An arginine gives this site its character: a positive charge in a loop, beside a surface that is otherwise mostly greasy. It belongs to the gamma subunit of a bacterial 2-oxoacid:ferredoxin oxidoreductase, a member of an enzyme family that oxidizes 2-oxoacids and passes the electrons to ferredoxin. The binder is a small protein of 73 residues. Everything said here about structure and binding is inferred by computation; none of it has been observed in an experiment.

Target sequence: MYQGVIMSGFGGQGVISGGVLLAYSGMVDGKFVTFFPAYGAEMRGGTANCSVVISSDEVASPVVALPDSLLVMNEPSLTRFEPTVRAGGVLYLNTSLVASRSKRNDITTIEIPANEIAEKLGNIKCANMVMIGAFAKKSGAITIDALKKSLPKVYPRVSQKIIDMNGKAIQEGADLIK

Starting binder sequence: MANYVVKGIEFSKKGILLKLFREDDPNYDEENALYFLLGDEIKYLKEEGGKFVEIKDEELKEKALEAYEKALE

The predicted pose of the binder on its target:
């Protein structure tokens, strides 16, 4: 298997930490992984993105030019990255913050009301975890178990209550996928 | 006490390896890099003669964790 992933959103939406979680979880599942945080020209001023490769085989380059999966947390990220999705790829769209839709007929769009789900769980900061859970279930690149086990490793100073809440958010995202 | 920034993140079976520089390093020279392994145990490493040597400095440990958390924001 091979999954080239881009995750993009506002700074503070857990984009970079989400990418670290994806990469670490892929490694926990016995995959080869790469991780490249791309702070872009708008670094710390509004946007963040990262590229993650998860593969059964060794990875020659961390560059994800044509992502198989694109996780979009906000409107500017859709505009910037939607054109890069590989034909036959999957767009995971945070519909809580993104009103626009892709006009492409060669990709699949999965609409995720990530902020609403996170709020119901008691912490809007879990919205990134909802998106990641949906990705894991749809792609099969990493297991939900690996994601949950990886949370305390990626967030070493976060309380168990918050770890458990993020685990529930991952599960809720996964449960959206039939 | 200097602040640090993360300039590289790698993954292994032992955990997450972070490459750190002092924030005030004017050139981020590779010889000034410190490494922070976030795994089953948290370790701080310095490269000496092509080998990683563990650093035992609790103040640096806190600064490395702060740098990591800031990089995740």
């Amino acid at each position: 298997m091979y999954q080239g992933v881009i995750m993009s959103g506002f700074g503070g939406q857990g984009v970079i930490s989400g990418g670290v979680l994806l990469a670490y979880s892929g490694m926990v599942d016995g995959k080869f992984v790469t991780f490249f945080p791309a702070y872009g020209a708008e670094m710390r001023g509004g946007t963040a993105n990262c590229s993650v490769v998860i593969s059964s085989d060794e990875v020659a380059s961390p560059v994800v030019a044509l992502p198989d999966s694109l996780l979009v947390m906000n409107e500017p990220s859709l505009t910037r990255f939607e054109p890069t999705v590989r034909a036959g790829g999957v767009l995971y769209l945070n519909t809580s913050l993104v009103a626009s839709r892709s006009k492409r007929n060669d990709i699949t769009t999965i609409e995720i009301p990530a902020n609403e789900i996170a709020e119901k769980l008691g912490n809007i900061k879990c919205a990134n975890m909802v998106m990641i859970g949906a990705f894991a279930k749809k792609s099969g690149a990493i297991t939900i178990d690996a994601l949950k086990k990886s949370l305390p490793k990626v967030y070493p100073r976060v309380s168990q209550k918050i770890i458990d809440m993020n685990g529930k958010a991952i599960q809720e995202g996964a449960d959206l996928i039939k | 006490m200097a602040n640090y920034v993360v300039k590289g993140i790698e993954f292994s079976k032992k955990g997450i390896l972070l490459k750190l520089f002092r924030e005030d390093d004017p050139n981020y020279d590779e010889e000034n890099a410190l490494y922070f392994l976030l795994g089953d145990e948290i370790k701080y490493l310095k490269e000496e003669g092509g080998k990683f040597v563990e650093i035992k400095d609790e103040e640096l440990k806190e600064k490395a964790l702060e740098a990591y958390e800031k990089a995740l924001e």

The arginine is the target's Arg157. Near it in sequence lie Lys153, Val154, Tyr155 and Pro156. The rest of the site comprises a helix carrying Ile16, Ser17, Val20, Ala23, Tyr24 and Met27, strands carrying Val33, Phe35 and Pro37, and loop residues Gly11, Gly12 and Tyr39. In the starting model, the binder meets this surface with two main elements. Its first strand places Ile9 and Phe11 against Phe35. Its helix sends Glu62 and Glu69 to Arg157 as salt bridges, Tyr68 to Val154 and Pro156, and Leu72 to Ser17, Val20 and Tyr155.

The first step puts phenylalanine in place of Leu65, on the binder's helix. The calculation is indifferent, and the running best keeps leucine. Leu65 rests on the target's Arg157; Phe65 does too and adds Pro156, but the salt bridge from the binder's Glu69 to Arg157 disappears. Gain and loss may roughly cancel.

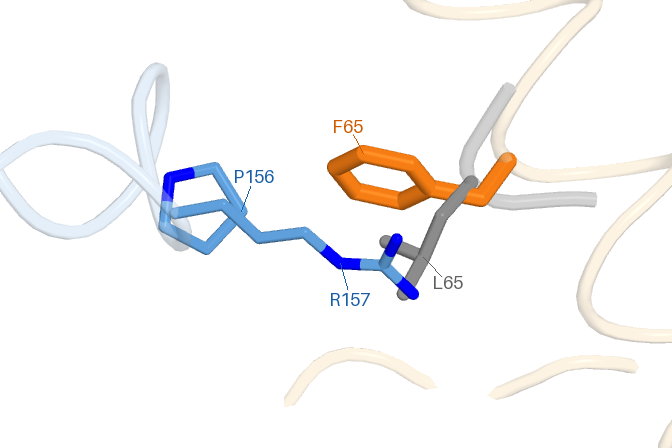
Phenylalanine in place of Leu65 near the target's Pro156 and Arg157, with the old side chain gray, the new one orange and the target's residues blue. Dashes in these pictures mark polar contacts in a single prediction; the text counts only contacts that most of the models share.

Next comes phenylalanine in place of Ala71, also on the helix. This edit is favored by the calculation and joins the running best. Ala71 has only marginal contact with the target's Ile16 and Tyr39, whereas Phe71 lies against Ile16, Phe35 and Pro37. A plausible reason is size: the large, nonpolar ring covers greasy surface that a methyl group leaves open.

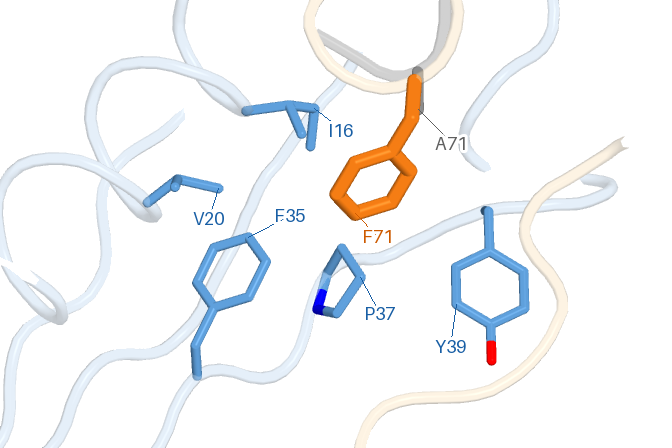
Phenylalanine in place of Ala71, with the target's Ile16, Val20, Phe35, Pro37 and Tyr39.

The third step tries leucine in place of Ile42, on the binder's fourth strand. It is neither favored nor disfavored by the calculation, so isoleucine stays. Ile42 touches the target's Pro156, and Leu42 holds no lasting contact. Elsewhere, the binder's Ile9 and Phe11 pick up Val20, and Phe11 also gains Ala23, while contacts with Pro37, Thr34 and Met27 are lost. The small local loss may be offset by this reshuffling.

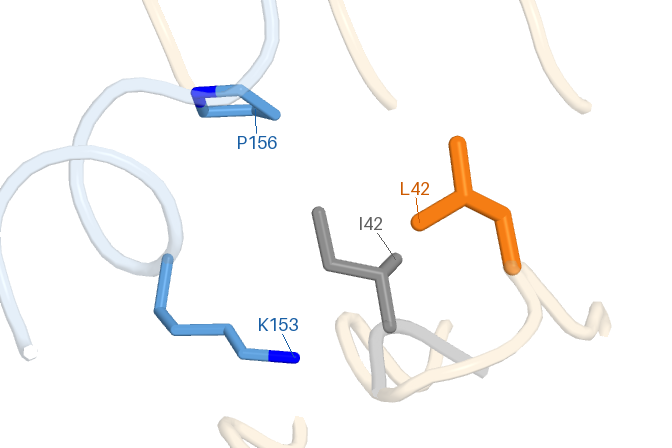
Leucine in place of Ile42, near the target's Lys153 and Pro156.

Three edits arrive together in the fourth step: valine in place of Ser12 on the first strand, isoleucine in place of Phe71, and phenylalanine in place of Glu73 in the loop at the chain's end. The set is strongly disfavored by the calculation and is dropped. Ile71 keeps the target's Ile16 but gives up Phe35 and Pro37. Phe73 gains Tyr155 where Glu73 only grazed Gly12, and Val12 loses a marginal contact with Met27. Less coverage by residue 71 may contribute, but the blame cannot be divided among the three.

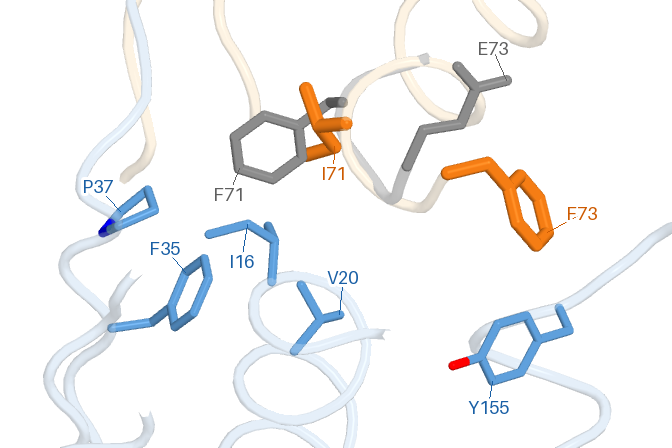
Isoleucine in place of Phe71 and phenylalanine in place of Glu73, with the target's Ile16, Val20, Phe35, Pro37 and Tyr155.

Aspartate in place of Leu72, near the end of the helix, is strongly disfavored by the calculation, and leucine remains. Leu72 sits against the target's Ser17, Val20 and Tyr155. Asp72 gains hydrogen bonds around Gly12, Ile16 and Ser17, but it loses Val20 and Tyr155, and the whole binder shifts in the model. The likely difficulty is a charged side chain replacing a greasy one; the new hydrogen bonds do not make up for it.

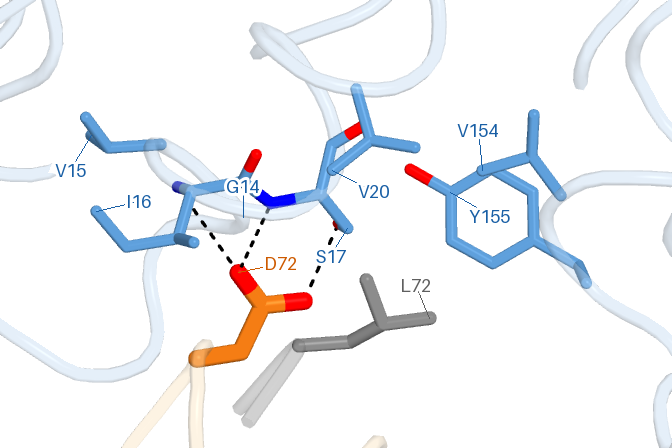
Aspartate in place of Leu72, with the target's Gly14, Val15, Ile16, Ser17, Val20, Val154 and Tyr155.

The same position is tested again with alanine in place of Leu72. This too is disfavored by the calculation, though less severely, and the running best is unchanged. Ala72 stays against the target's Ser17 and forms backbone hydrogen bonds with it, yet no longer reaches Val20 or Tyr155. Alanine is nonpolar but small, so lost greasy contact is a reasonable inference for both replacements.

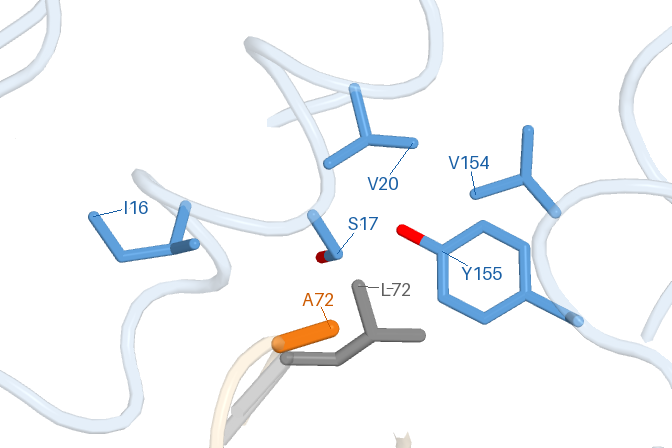
Alanine in place of Leu72, with the target's Ile16, Ser17, Val20, Val154 and Tyr155.

Phenylalanine in place of Leu65 now returns, this time in a binder that already carries Phe71. Here it is favored by the calculation and enters the running best. As before, residue 65 keeps the target's Arg157 and adds Pro156. On the first strand, Ile9 and Phe11 gain Val20, and Phe11 gains Ala23, at the cost of Pro37, Thr34 and Met27 contacts. A broader nonpolar side chain beside Pro156 may help, but the contacts do not settle why the edit counts here and not earlier.

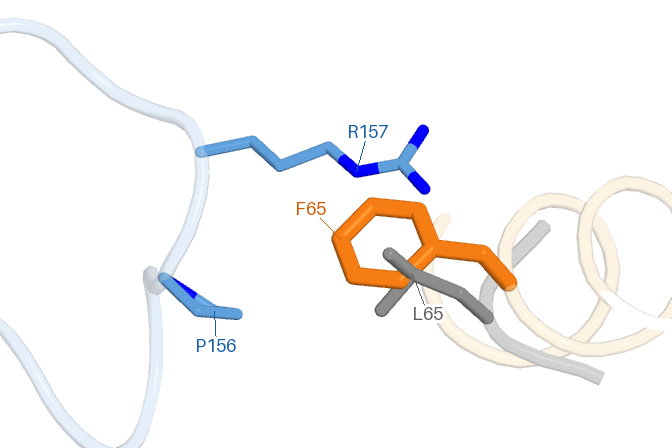
Phenylalanine in place of Leu65 in the binder carrying Phe71, with the target's Pro156 and Arg157.

The eighth step combines leucine in place of Lys13, in a loop, with isoleucine in place of Phe65 and glutamine in place of Glu73. Together they are disfavored by the calculation, and none is kept. Ile65 retains the target's Arg157 but loses Pro156; Gln73 loses a backbone hydrogen bond with Gly12; residue 13 stays at the fringe of Met27 either way. Tyr68 and Glu69 actually gain contacts, so the tally is mixed. The smaller side chain at 65 is one possible cause among three.

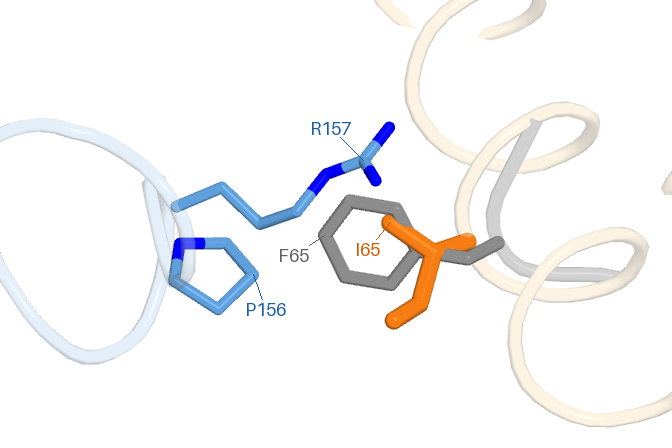
Isoleucine in place of Phe65, with the target's Pro156 and Arg157.

Lysine in place of Glu47, on the fourth strand, makes no real difference to the calculation, and glutamate is retained. Neither side chain has a lasting contact with the target. Even a reversal of charge appears to matter little at a position this remote from the interface.

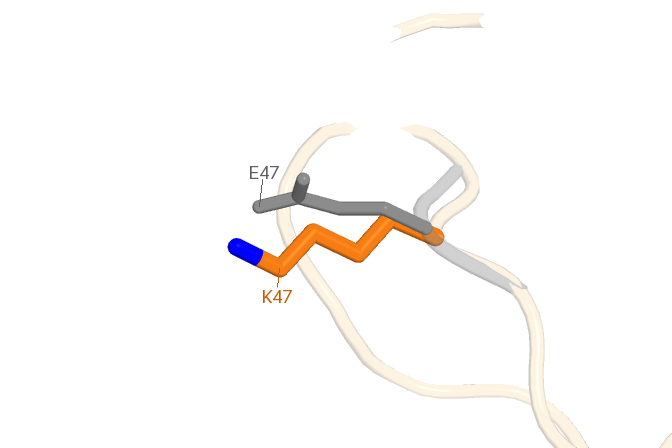
Lysine in place of Glu47, a position with no target residue close enough to draw.

Three tryptophans follow at once, in place of Phe11 on the first strand, Leu38 on the third, and Gly39 in the loop after it. The trio is strongly disfavored by the calculation and goes no further. Phe11 lies among the target's Val20, Ala23, Tyr24, Val33 and Phe35; Trp11 keeps only Val33 and turns to Met27 and Thr34. Trp38 leaves Pro156 for Val20 and Tyr24, and Trp39 exchanges a backbone hydrogen bond to Lys153 for contacts with Tyr24, Met27 and Val28. So much added bulk probably disrupts the original fit, though no single tryptophan can be singled out.

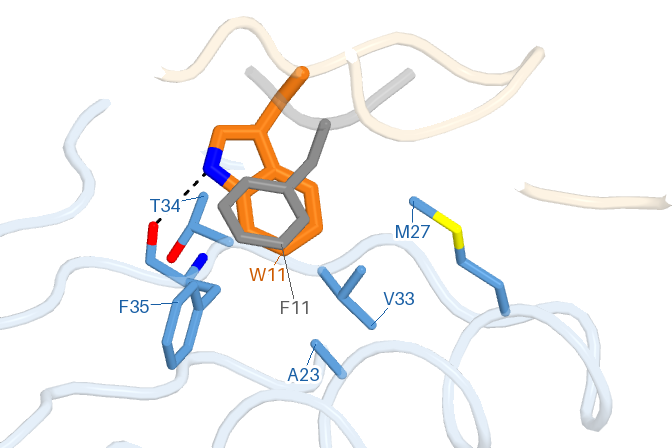
Tryptophan in place of Phe11, with the target's Ala23, Met27, Val33, Thr34 and Phe35.

Leucine in place of Phe71 is a single edit, and it is disfavored by the calculation; phenylalanine holds its place. Leu71 still meets the target's Ile16 and gains a backbone hydrogen bond to Tyr39, but it loses Phe35 and Pro37, the same two contacts Ile71 gives up. The inference is that a nonpolar side chain is not enough here without the reach and breadth of the ring.

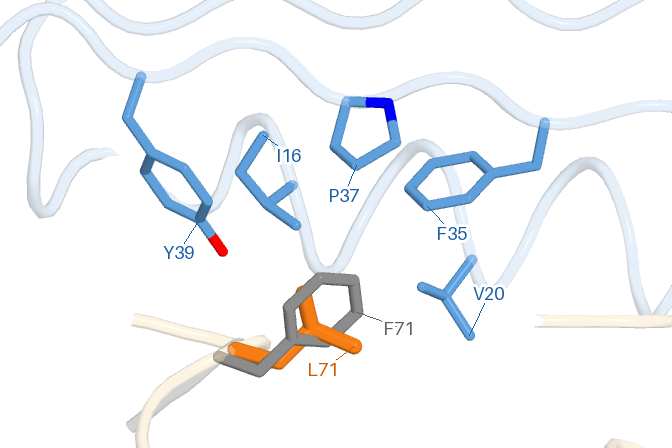
Leucine in place of Phe71, with the target's Ile16, Val20, Phe35, Pro37 and Tyr39.

With valine in place of Tyr68, in the middle of the helix's contact surface, the design is strongly disfavored by the calculation, and tyrosine stays. The side chain of Tyr68 hydrogen-bonds to the backbone of the target's Val154; Val68 has no lasting contact at all. Phe65 also loses Pro156, and Phe71 loses Phe35. Valine is smaller and has no hydroxyl, which may account for much of the penalty.

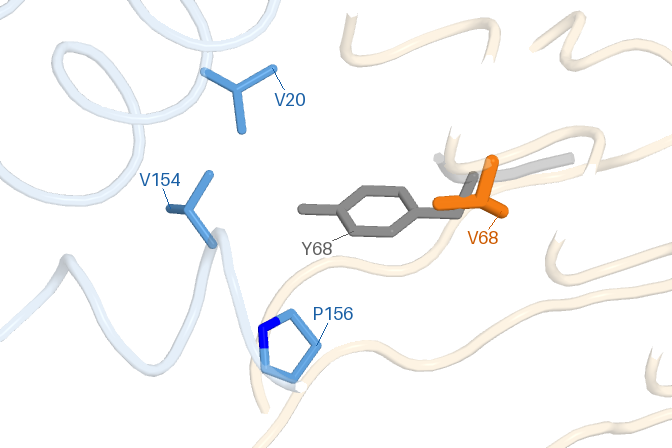
Valine in place of Tyr68, with the target's Val20, Val154 and Pro156.

Another trio pairs methionine in place of Ile9 with aspartate in place of Gly39 and tryptophan in place of Phe65. It is strongly disfavored by the calculation, and the running best stands. Met9 keeps the target's Val20 but loses Phe35. Asp39 forms a salt bridge with Lys153 in place of a backbone hydrogen bond, and Trp65 keeps both Pro156 and Arg157. These contacts do not explain so large a drop, nor show which edit causes it.

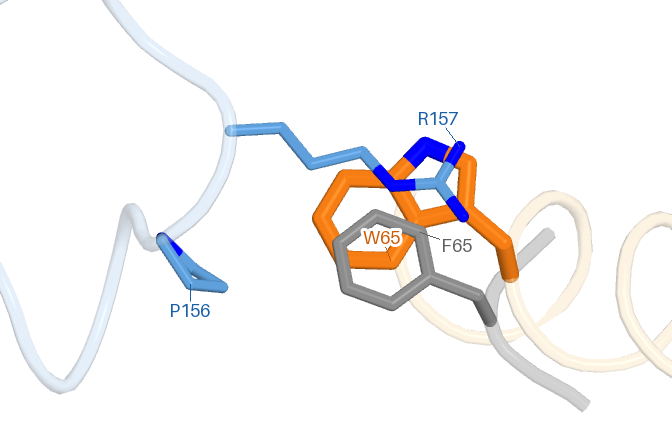
Tryptophan in place of Phe65, with the target's Pro156 and Arg157.

Now tyrosine replaces Glu10 on the first strand, serine replaces Tyr44 on the fourth, and phenylalanine replaces Ala64 on the helix. As a set they are favored by the calculation, and all three enter the running best. None of the new residues has a lasting contact with the target; only Tyr44 had a marginal one, with Arg157. Elsewhere, Tyr68 gains Val154 and Glu69 regains its salt bridge with Arg157, while Gly39 loses its hydrogen bond to Lys153. The benefit may be indirect, but its source is unresolved.

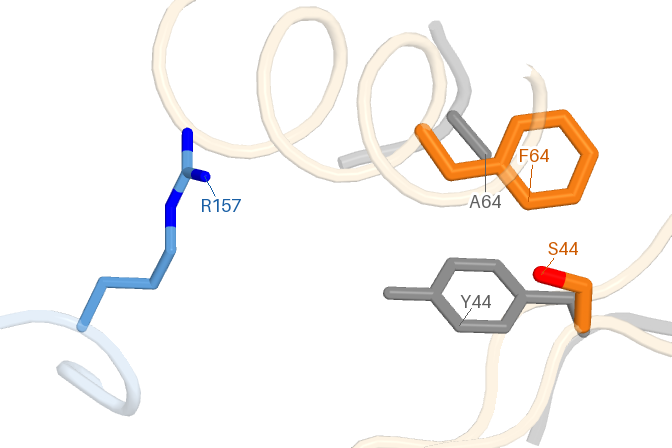
Serine in place of Tyr44 and phenylalanine in place of Ala64, near the target's Arg157.

The next set is aspartate in place of Gly39, glycine in place of Ile42, and tryptophan in place of Phe65. It is strongly disfavored by the calculation and set aside. Gly42 loses the target's Pro156, and Asp39 gains nothing lasting. Trp65 again keeps Pro156 and Arg157. Asp40 swaps its salt bridge with Lys153 for a backbone hydrogen bond, and Tyr68 loses Val154. Removing the side chain at 42 may hurt, but the three effects remain entangled.

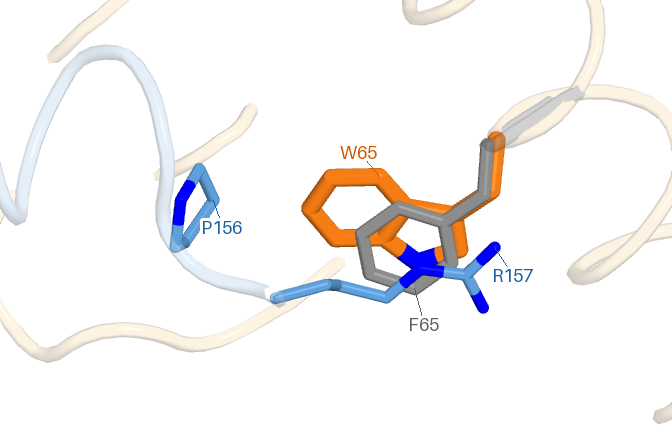
Tryptophan in place of Phe65 in the set with Asp39 and Gly42, with the target's Pro156 and Arg157.

Aspartate in place of Glu73, at the chain's end, gets a level verdict from the calculation, and glutamate is kept. Glu73 only skirts the target's Gly11, Gly12 and Tyr39; Asp73 forms a backbone hydrogen bond with Gly12. The two side chains carry the same charge, which fits the small effect.

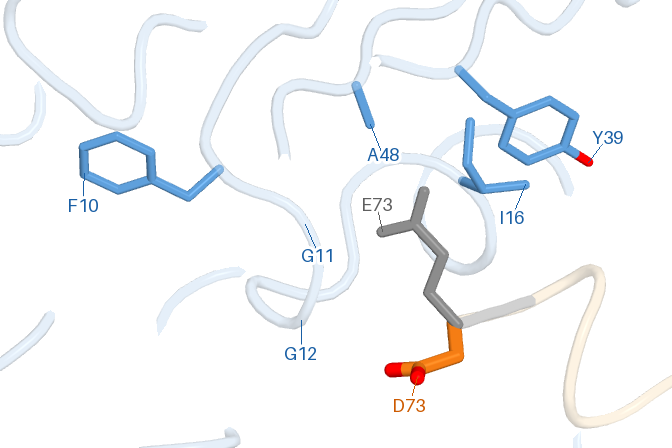
Aspartate in place of Glu73, with the target's Phe10, Gly11, Gly12, Ile16, Tyr39 and Ala48.

Glutamine in place of Asp40, in the loop after the third strand, is likewise neither favored nor disfavored by the calculation, and aspartate stays. Asp40 makes a salt bridge with the target's Lys153, which the uncharged Gln40 cannot; it only brushes the lysine. Leu72 meanwhile gains Tyr155 and a backbone hydrogen bond with Ser17, which may compensate.

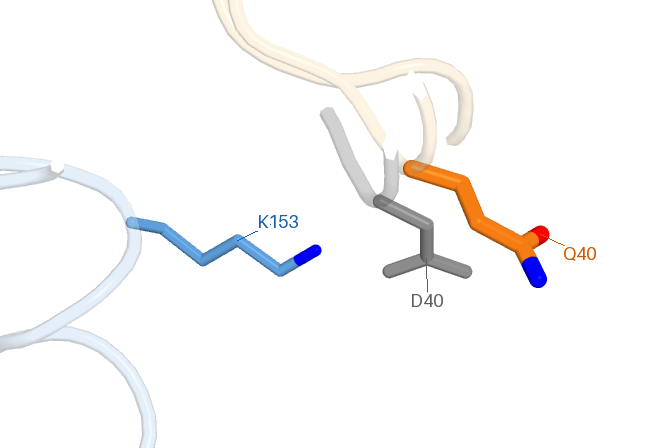
Glutamine in place of Asp40, near the target's Lys153.

The overall best is therefore the design carrying Tyr10, Ser44, Phe64, Phe65 and Phe71, which the calculation favors strongly over the start.

Final binder sequence: MANYVVKGIYFSKKGILLKLFREDDPNYDEENALYFLLGDEIKSLKEEGGKFVEIKDEELKEKFFEAYEKFLE

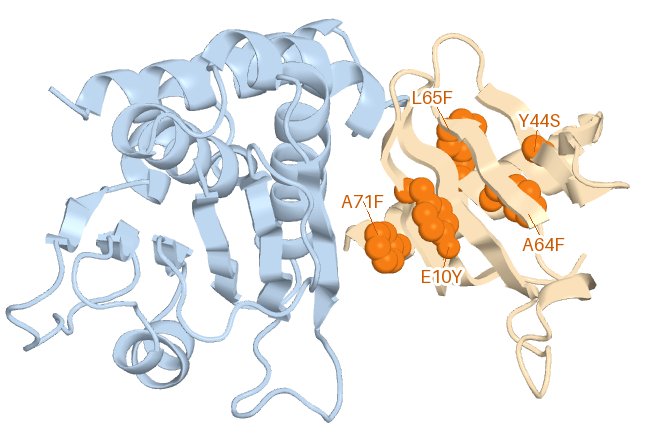
The whole final complex, with the target pale blue, the binder pale orange and the side chains that differ from the start shown as orange spheres.

What this target wants, as far as the predictions go, is a binder helix with a broad greasy face and a few polar anchors. The clearest preferences come from single edits. Position 71 favors phenylalanine, which reaches the target's Phe35 and Pro37; alanine and leucine fare worse there. Position 72 favors leucine against Val20, with alanine too small and aspartate worse still. Position 68 favors tyrosine over valine, in keeping with its hydrogen bond to the backbone of Val154.

Position 65 favors phenylalanine beside Pro156 and Arg157, but only once Phe71 is present. Isoleucine and tryptophan appear there only in losing sets, so their own effects are uncertain. Glu62 and Glu69 suit the positive charge of Arg157, although neither is varied. On the strands, Ile9 and Phe11 supply nonpolar contact with Val20 and Phe35; their replacements also fail only in company. Position 42 tolerates leucine, and the loss with glycine there is not isolated.

The salt bridge from Asp40 to Lys153 looks dispensable, and positions 47 and 73 accept the single changes tried. The gain from Tyr10, Ser44 and Phe64 belongs to the set, not to any one of them. The predictions favor avoiding charge or lost bulk at 72 and smaller side chains at 71 and 68. They also advise caution with clustered tryptophans, and with aspartate at 39 combined with tryptophan at 65.